The target is a DUF1858 domain-containing protein from Aquificota, possibly just one domain of it.

Target sequence: MKGIELKTTIQQVLRKYPFTQRFFSSKSMYCNICSCKKHETIFQAAINYGHDPETFLKELKEFIKNNEKS

Starting nanobody, numbered sequentially along the chain: QVQLVESGGGLVQPGGSLRLSCVDSRSVSSLYFRNWYRQAPGKERELVAALVTEDKANYADSVKGRFTISRDNAKNTVYLQMRDLKPEDTAVYYCNLKRKGYPGDSPWGQGTQVTVSS

Predicted starting complex, target first:
């Protein structure tokens, strides 16, 4: 998760950590999985779906940390 | 359904300034993020500024330090103060409110054109 920032795209996150699809689904972000929305930054995606961007990023990083070594 | 009304766009020289306005009664509510987006020709709409709480704003890297989002609750208005404008800032600018905790779509206004050209 090092190098994941608000400017990082959803596509970049999904490429590096494919299991994060479950995190986005838990936030009802199904459209971010389709190719039409994957180039959105974490900043844009968070705001577009009604989430505080910095809280969203923190939760994503926690999810990655907890699932990376399963 | 209430439509946002954006205004304040225009033609400006590089290095110039503009202040955009967005009037909507929901802009004073703590239930909403207050946001500015822009769309250049042939590009997708991008978020440039978000007023997340009364005192906390986030910006796209491309505008950080040059653009300031703010509000005036007495006028139900959200502002985007743009300084040091560059040709790459040329776009239609849209105000949009997102309800916290809701993933639903918010309707878009018609936007206001900003053109930065010498």
């Amino acid at each position: 998760m090092k190098g994941i920032e608000l400017k990082t795209t959803i596509q970049q996150v999904l490429r590096k950590y494919p299991f994060t699809q479950r995190f986005f689904s838990s936030k009802s972000m199904y459209c971010n999985i389709c190719s039409c929305k994957k180039h959105e930054t974490i900043f844009q995606a968070a705001i577009n779906y009604g989430h505080d961007p910095e809280t969203f990023l923190k939760e994503l990083k926690e999810f990655i940390k907890n699932n990376e070594k399963s | 359904q209430v439509q946002l009304v954006e205004s304040g766009g225009g033609l400006v020289q590089p290095g110039g300034s503009l202040r955009l306005s967005c009037v909507d009664s929901r802009s004073v509510s703590s239930l909403y993020f207050r946001n500015w987006y822009r769309q250049a020709p042939g590009k997708e709409r991008e978020l440039v500024a978000a007023l997340v709480t009364e005192d906390k704003a986030n910006y796209a890297d491309s505008v950080k330090g040059r653009f300031t989002i703010s509000r005036d609750n007495a006028k139900n208005t959200v502002y985007l103060q743009m300084r040091d404008l560059k040709p790459e800032d040329t776009a239609v600018y849209y105000c949009n409110l997102k309800r916290k905790g809701y993933p639903g779509d918010s309707p878009w206004g018609q936007g206001t054109q900003v053109t930065v050209s010498s």

Nothing here is measured: every structure and every effect on binding is a model's prediction.

## Trial 1

We change the binder's asparagine 58 to tyrosine, lysine 100 to arginine and glycine 104 to proline, and it is predicted to grip the target far more firmly than the starting design.

In CDR2, Asn58 touched the target's Phe43 and hydrogen-bonded to its Glu54. The larger Tyr58 lies across Phe43, Asp52, Pro53 and Glu54, hydrogen-bonding to Asp52. In CDR3, Pro104 gains contact with the target's Tyr49, while position 100 stays peripheral. The added packing plausibly outweighs lost contacts, including those with the target's His39. All three changes carry forward.

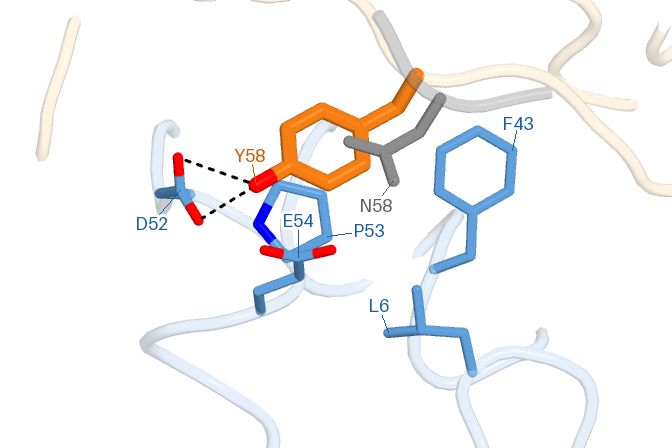
Asparagine 58 to tyrosine beside the target's Phe43, Asp52, Pro53 and Glu54, with the old side chain gray, the new one orange and target residues blue. In every panel, a dashed line is a polar contact in that particular model; a bond that most other predictions lack is treated as absent in the text.

## Trial 2

Next come phenylalanine 33 to leucine, tyrosine 58 to asparagine and tyrosine 59 to serine. Predicted affinity falls sharply.

No reliable bound structure emerges. Phe33, in CDR1, covered the target's Ile47, Gly50 and His51, so shrinking both it and Tyr58 probably strips away too much packing.

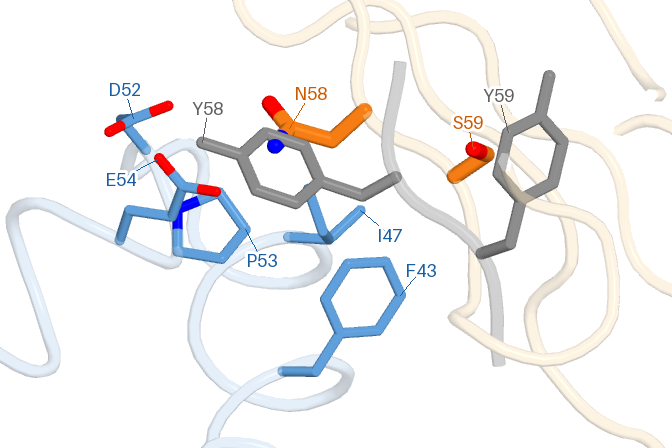
Tyrosine 58 to asparagine and tyrosine 59 to serine, near the target's Phe43, Asp52 and Glu54.

## Trial 3

With arginine 100 to proline, glycine 101 to asparagine and tyrosine 102 to phenylalanine, modelled binding is weaker than in the running best.

Positions 101 and 102 keep their backbone hydrogen bonds to the target's Gly50 and Tyr49, and Asn101 adds one to its His51. But the binder's Phe33 loses the target's Ile47, and its Leu47 loses a backbone bond to the target's Gln44. Those losses may outweigh the gain.

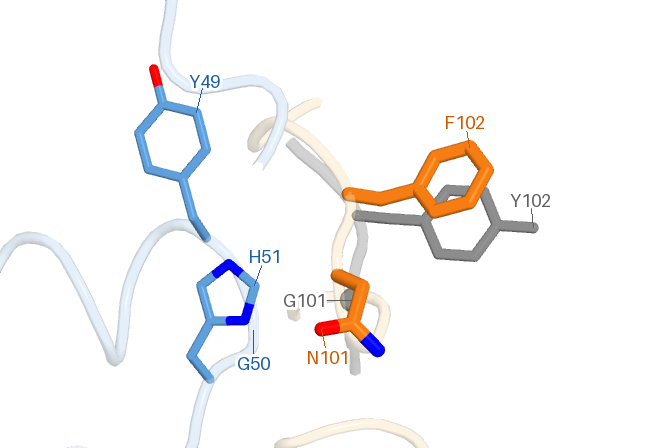
Glycine 101 to asparagine and tyrosine 102 to phenylalanine, beside the target's Tyr49, Gly50 and His51.

## Trial 4

Phenylalanine 33 to glutamine, asparagine 35 to aspartate and proline 104 to leucine give a binder that is likely much looser, by the model's estimate.

The placement becomes uncertain. Phe33 and Asn35 both rested on the target's Ile47, a hydrophobic side chain that probably tolerates extra polarity and charge poorly. Pro104's ring also leaves the target's Tyr49.

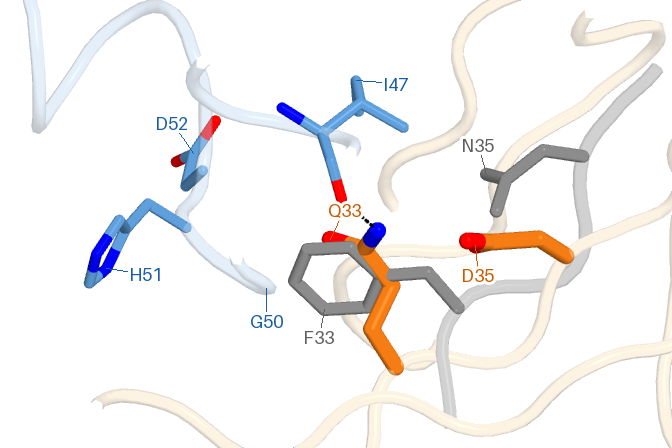
Phenylalanine 33 to glutamine and asparagine 35 to aspartate, near the target's Ile47, Gly50 and His51.

## Trial 5

Introducing phenylalanine 33 to tryptophan, asparagine 35 to phenylalanine and valine 52 to arginine greatly decreases computed affinity.

All three positions sit near the target's Ile47, and all three side chains grow. Crowding is a reasonable guess, but we have no dependable structure to check.

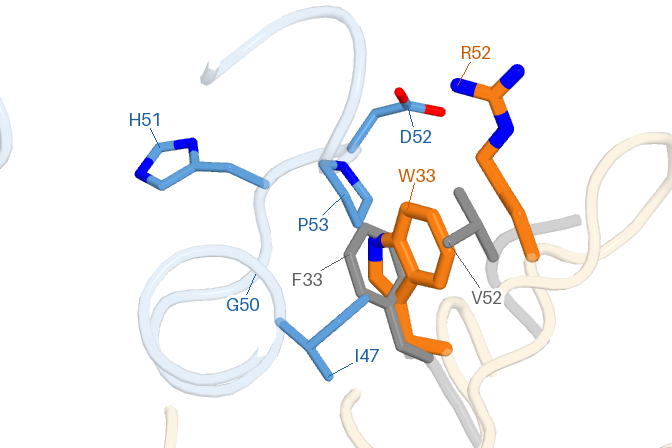
Phenylalanine 33 to tryptophan and valine 52 to arginine, laid onto the earlier design's pose near the target's Ile47, His51 and Asp52.

## Trial 6

Arginine 100 to lysine and tyrosine 102 to leucine yield a binder predicted to hold on about as firmly as the running best.

Either residue at 100 only grazes the target's Gly50. Leu102 loses the backbone bond to the target's Tyr49 at little apparent cost, suggesting that this position has some freedom. We keep neither change.

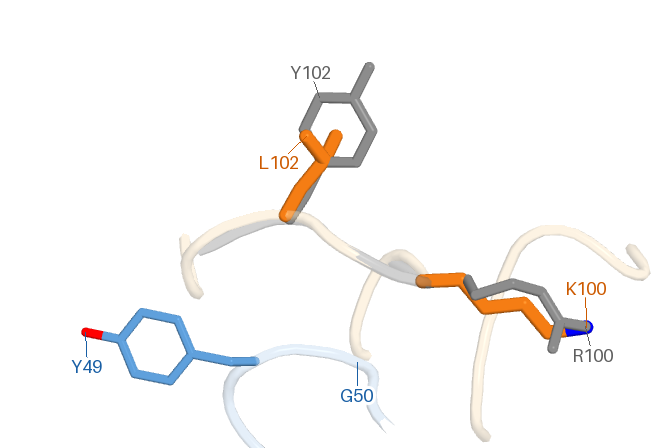
Tyrosine 102 to leucine and arginine 100 to lysine, beside the target's Tyr49 and Gly50.

## Trial 7

Now we try lysine 56 to arginine, tyrosine 58 to arginine and tyrosine 59 to isoleucine. Modelled affinity worsens greatly.

Lys56 formed a salt bridge with the target's Asp52, and more arginine might seem to suit this acidic patch. Yet the model cannot place the binder with confidence, perhaps because Tyr58's broad ring is gone.

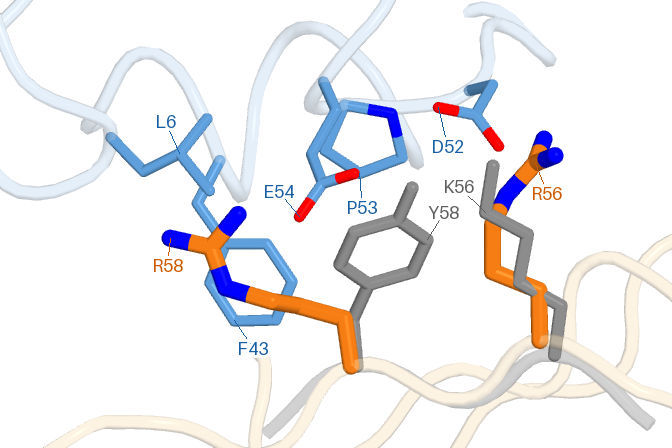
Tyrosine 58 to arginine and lysine 56 to arginine, laid onto the earlier design's pose near the target's Phe43, Asp52 and Glu54.

## Trial 8

In the variant with valine 28 to serine, glycine 101 to serine and tyrosine 102 to arginine, predicted binding is stronger than in the running best.

Gly101 made a backbone hydrogen bond with the target's Gly50; Ser101 bonds to both Gly50 and Tyr49. Arg102 keeps its own backbone bond to Tyr49, and position 28 has no lasting contact. Closer pairing of the two backbones may explain the gain. All three changes carry forward.

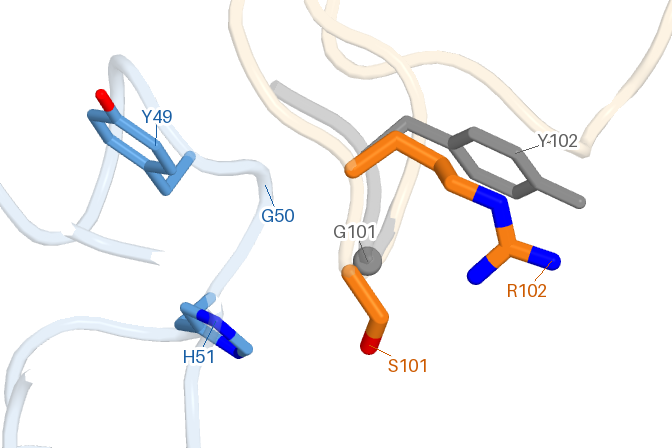
Glycine 101 to serine and tyrosine 102 to arginine, beside the target's Tyr49, Gly50 and His51.

## Trial 9

Tyrosine 58 to histidine, arginine 102 to tyrosine and proline 104 to glycine make the binder likely far looser, the model says.

Tyr58 was by now hydrogen-bonding to the target's Asp52 and Glu54; the shorter His58 makes neither bond. The target's Tyr49 also loses Pro104's packing and its backbone bonds to binder positions 101 and 102. Both regions probably contribute.

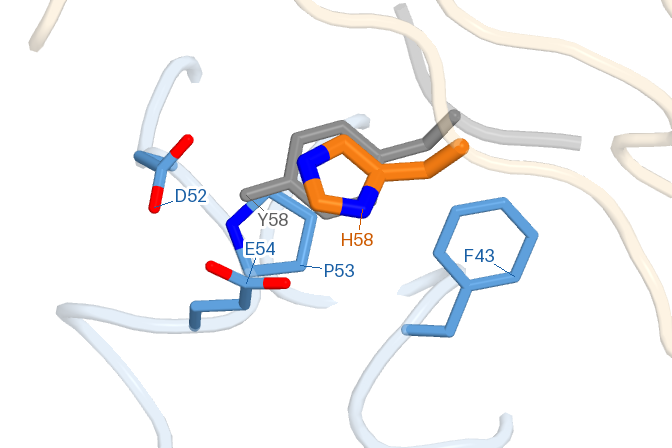
Tyrosine 58 to histidine, beside the target's Phe43, Asp52, Pro53 and Glu54.

## Trial 10

Introducing tyrosine 58 to tryptophan, lysine 98 to arginine and proline 103 to isoleucine steeply lowers expected affinity.

No trustworthy complex results. Tryptophan is bulkier and lacks tyrosine's hydroxyl, while isoleucine replaces a rigid ring that rested on the target's Tyr49. Either could matter.

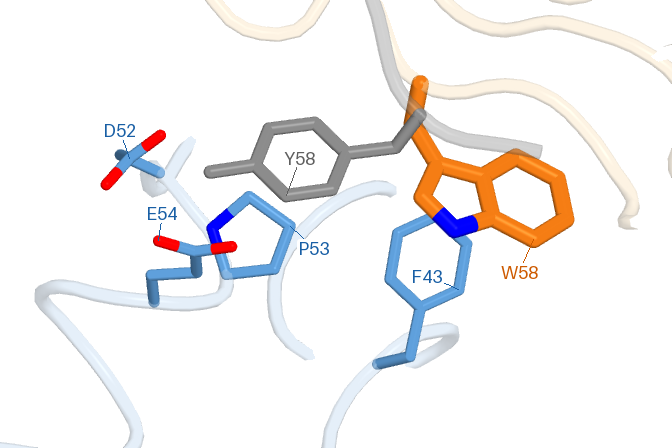
Tyrosine 58 to tryptophan, near the target's Phe43, Asp52, Pro53 and Glu54.

## Trial 11

Asparagine 35 to valine and aspartate 105 to serine yield a binder predicted to grip more firmly than the running best.

Asn35 had come to merely brush the target's Ile47, whereas Val35 nestles against it. A small hydrophobic side chain seems to suit that spot, although position 105, with no steady contact, could help indirectly. Both changes carry forward.

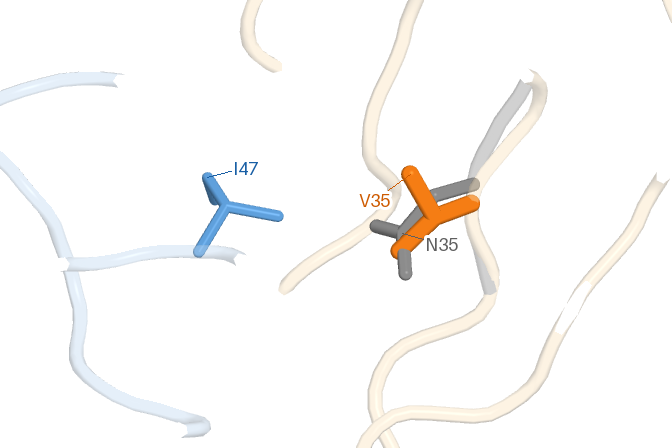
Asparagine 35 to valine, beside the target's Ile47.

## Trial 12

Next are glutamate 54 to proline and lysine 98 to arginine. Computed affinity is roughly maintained.

The binder's position 54 stays clear of the target, and Arg98 leans on the target's Asn48 as lysine did. The binder's Glu44 regains a hydrogen bond to the target's His39 without evident benefit. The running best stands.

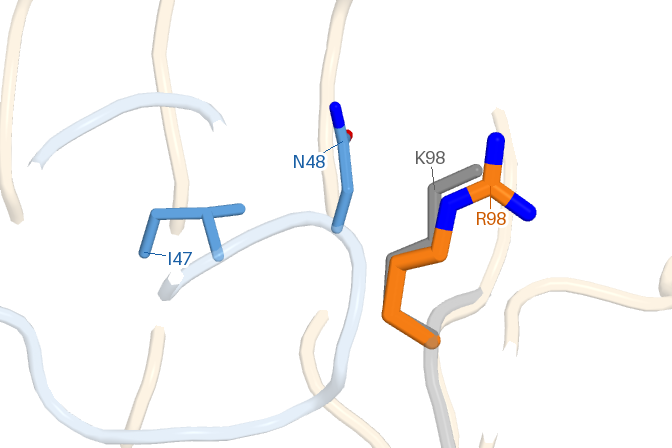
Lysine 98 to arginine, beside the target's Ile47 and Asn48.

## Trial 13

With serine 101 to asparagine and proline 103 to valine, modelled binding is weaker than in the running best.

Asn101 keeps the backbone bonds and again reaches the target's His51, and Val103 still touches its Tyr49. However, Tyr58 loses its hydrogen bond to the target's Glu54. As in trial 3, a local gain accompanies a loss elsewhere, possibly because the binder shifts.

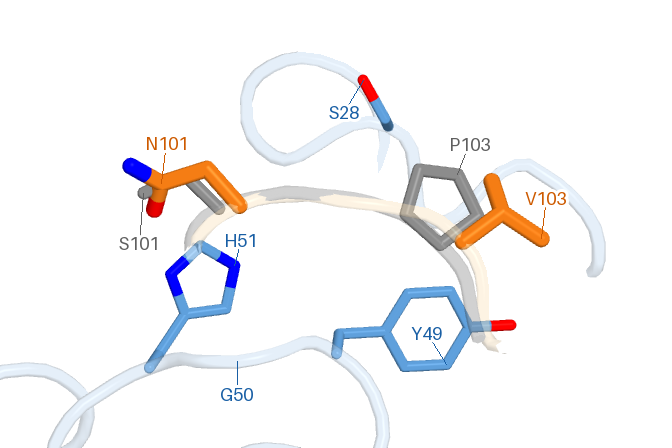
Serine 101 to asparagine and proline 103 to valine, near the target's Tyr49, Gly50 and His51.

## Trial 14

Threonine 53 to lysine and tyrosine 59 to phenylalanine give a binder predicted to be looser than the running best.

Position 53 makes no steady contact and 59 only skims the target's Phe43, so direct contacts don't explain this. Elsewhere, Tyr58 loses its bond to the target's Glu54, and Pro104 slips off its Tyr49.

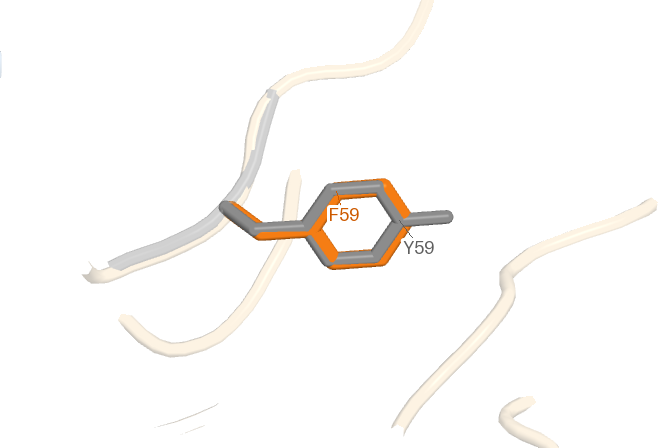
Tyrosine 59 to phenylalanine, with no target residue close enough to draw.

## Trial 15

Introducing tyrosine 59 to phenylalanine with lysine 98 to arginine leaves predicted affinity essentially unchanged.

Their contacts with the target's Phe43 and Asn48 stay as they were, and we keep neither change. Since Phe59 is tolerated here, Lys53 becomes the likelier cause of trial 14's decline.

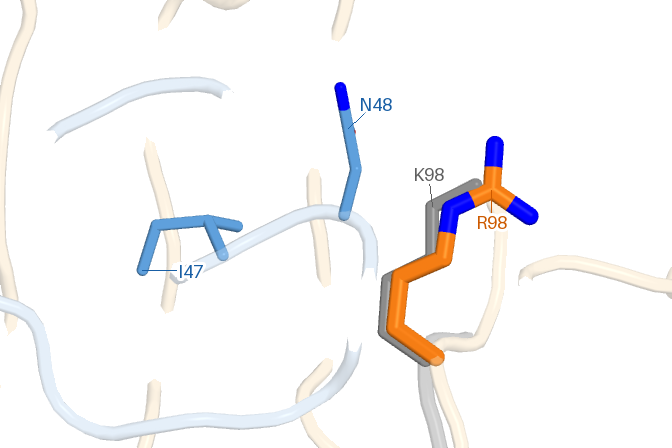
Lysine 98 to arginine, next to the target's Ile47 and Asn48.

## Trial 16

Phenylalanine 33 to aspartate, tyrosine 58 to threonine and arginine 102 to glutamine yield a binder expected to grip far less firmly.

The model finds no convincing arrangement. Two aromatic rings give way to small polar groups, probably uncovering the target's Ile47 and Phe43.

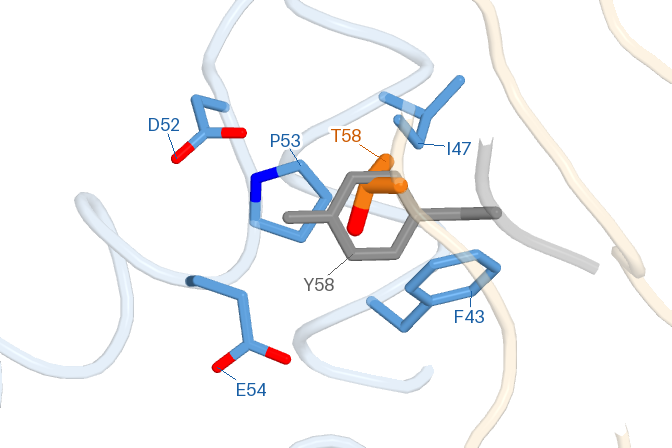
Tyrosine 58 to threonine, near the target's Phe43, Asp52, Pro53 and Glu54.

## Trial 17

We try alanine 50 to glutamate, arginine 102 to isoleucine and proline 104 to serine. Predicted affinity drops a long way.

Ala50 sat against the target's Ile47, where glutamate would presumably bury a charge, and serine removes Pro104's ring from the target's Tyr49. Without a reliable structure, both explanations remain tentative.

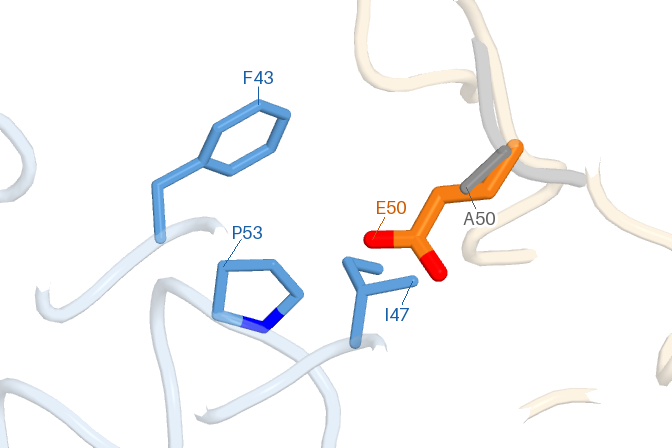
Alanine 50 to glutamate, laid onto the earlier design's pose near the target's Phe43, Ile47 and Pro53.

## What this target wants

The overall best comes from trial 11 and combines the changes of trials 1, 8 and 11. It is predicted to bind far better than the start, with moderate confidence in the interface.

Final sequence: QVQLVESGGGLVQPGGSLRLSCVDSRSSSSLYFRVWYRQAPGKERELVAALVTEDKAYYADSVKGRFTISRDNAKNTVYLQMRDLKPEDTAVYYCNLKRRSRPPSSPWGQGTQVTVSS

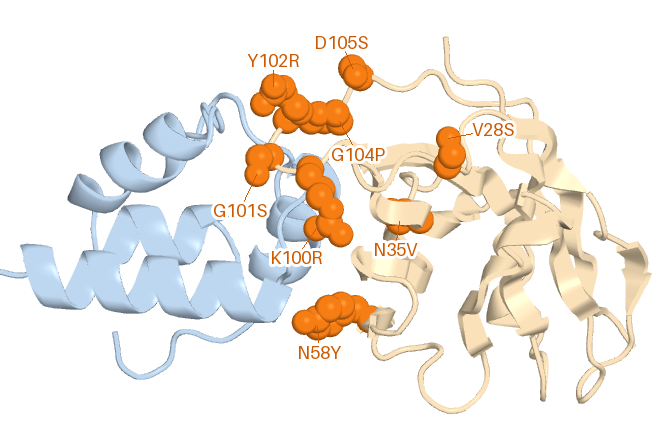
The final complex, with the target pale blue, the binder pale orange and side chains that differ from the start as orange spheres.

Changes always came in groups, so these preferences are inferences. The predictions favor hydrophobic cover for the target's Ile47, supplied by the binder's Phe33, Val35, Leu47 and Ala50. They favor tyrosine at 58, spanning the target's Phe43 and Pro53 and hydrogen-bonding to its Asp52 and Glu54, with the binder's Lys56 pairing with both acids.

In CDR3, they favor a small serine at 101, backbone bonds to the target's Tyr49 and Gly50, and prolines at 103 and 104 against Tyr49. The target's Asn48 takes a hydrogen bond from the binder's Tyr37 and accepts either lysine or arginine at 98.

The predictions argue against replacing the binder's Phe33 or Tyr58, putting charge or extra bulk beside the target's Ile47, and reaching for its His51 with asparagine at 101 while contacts elsewhere slip.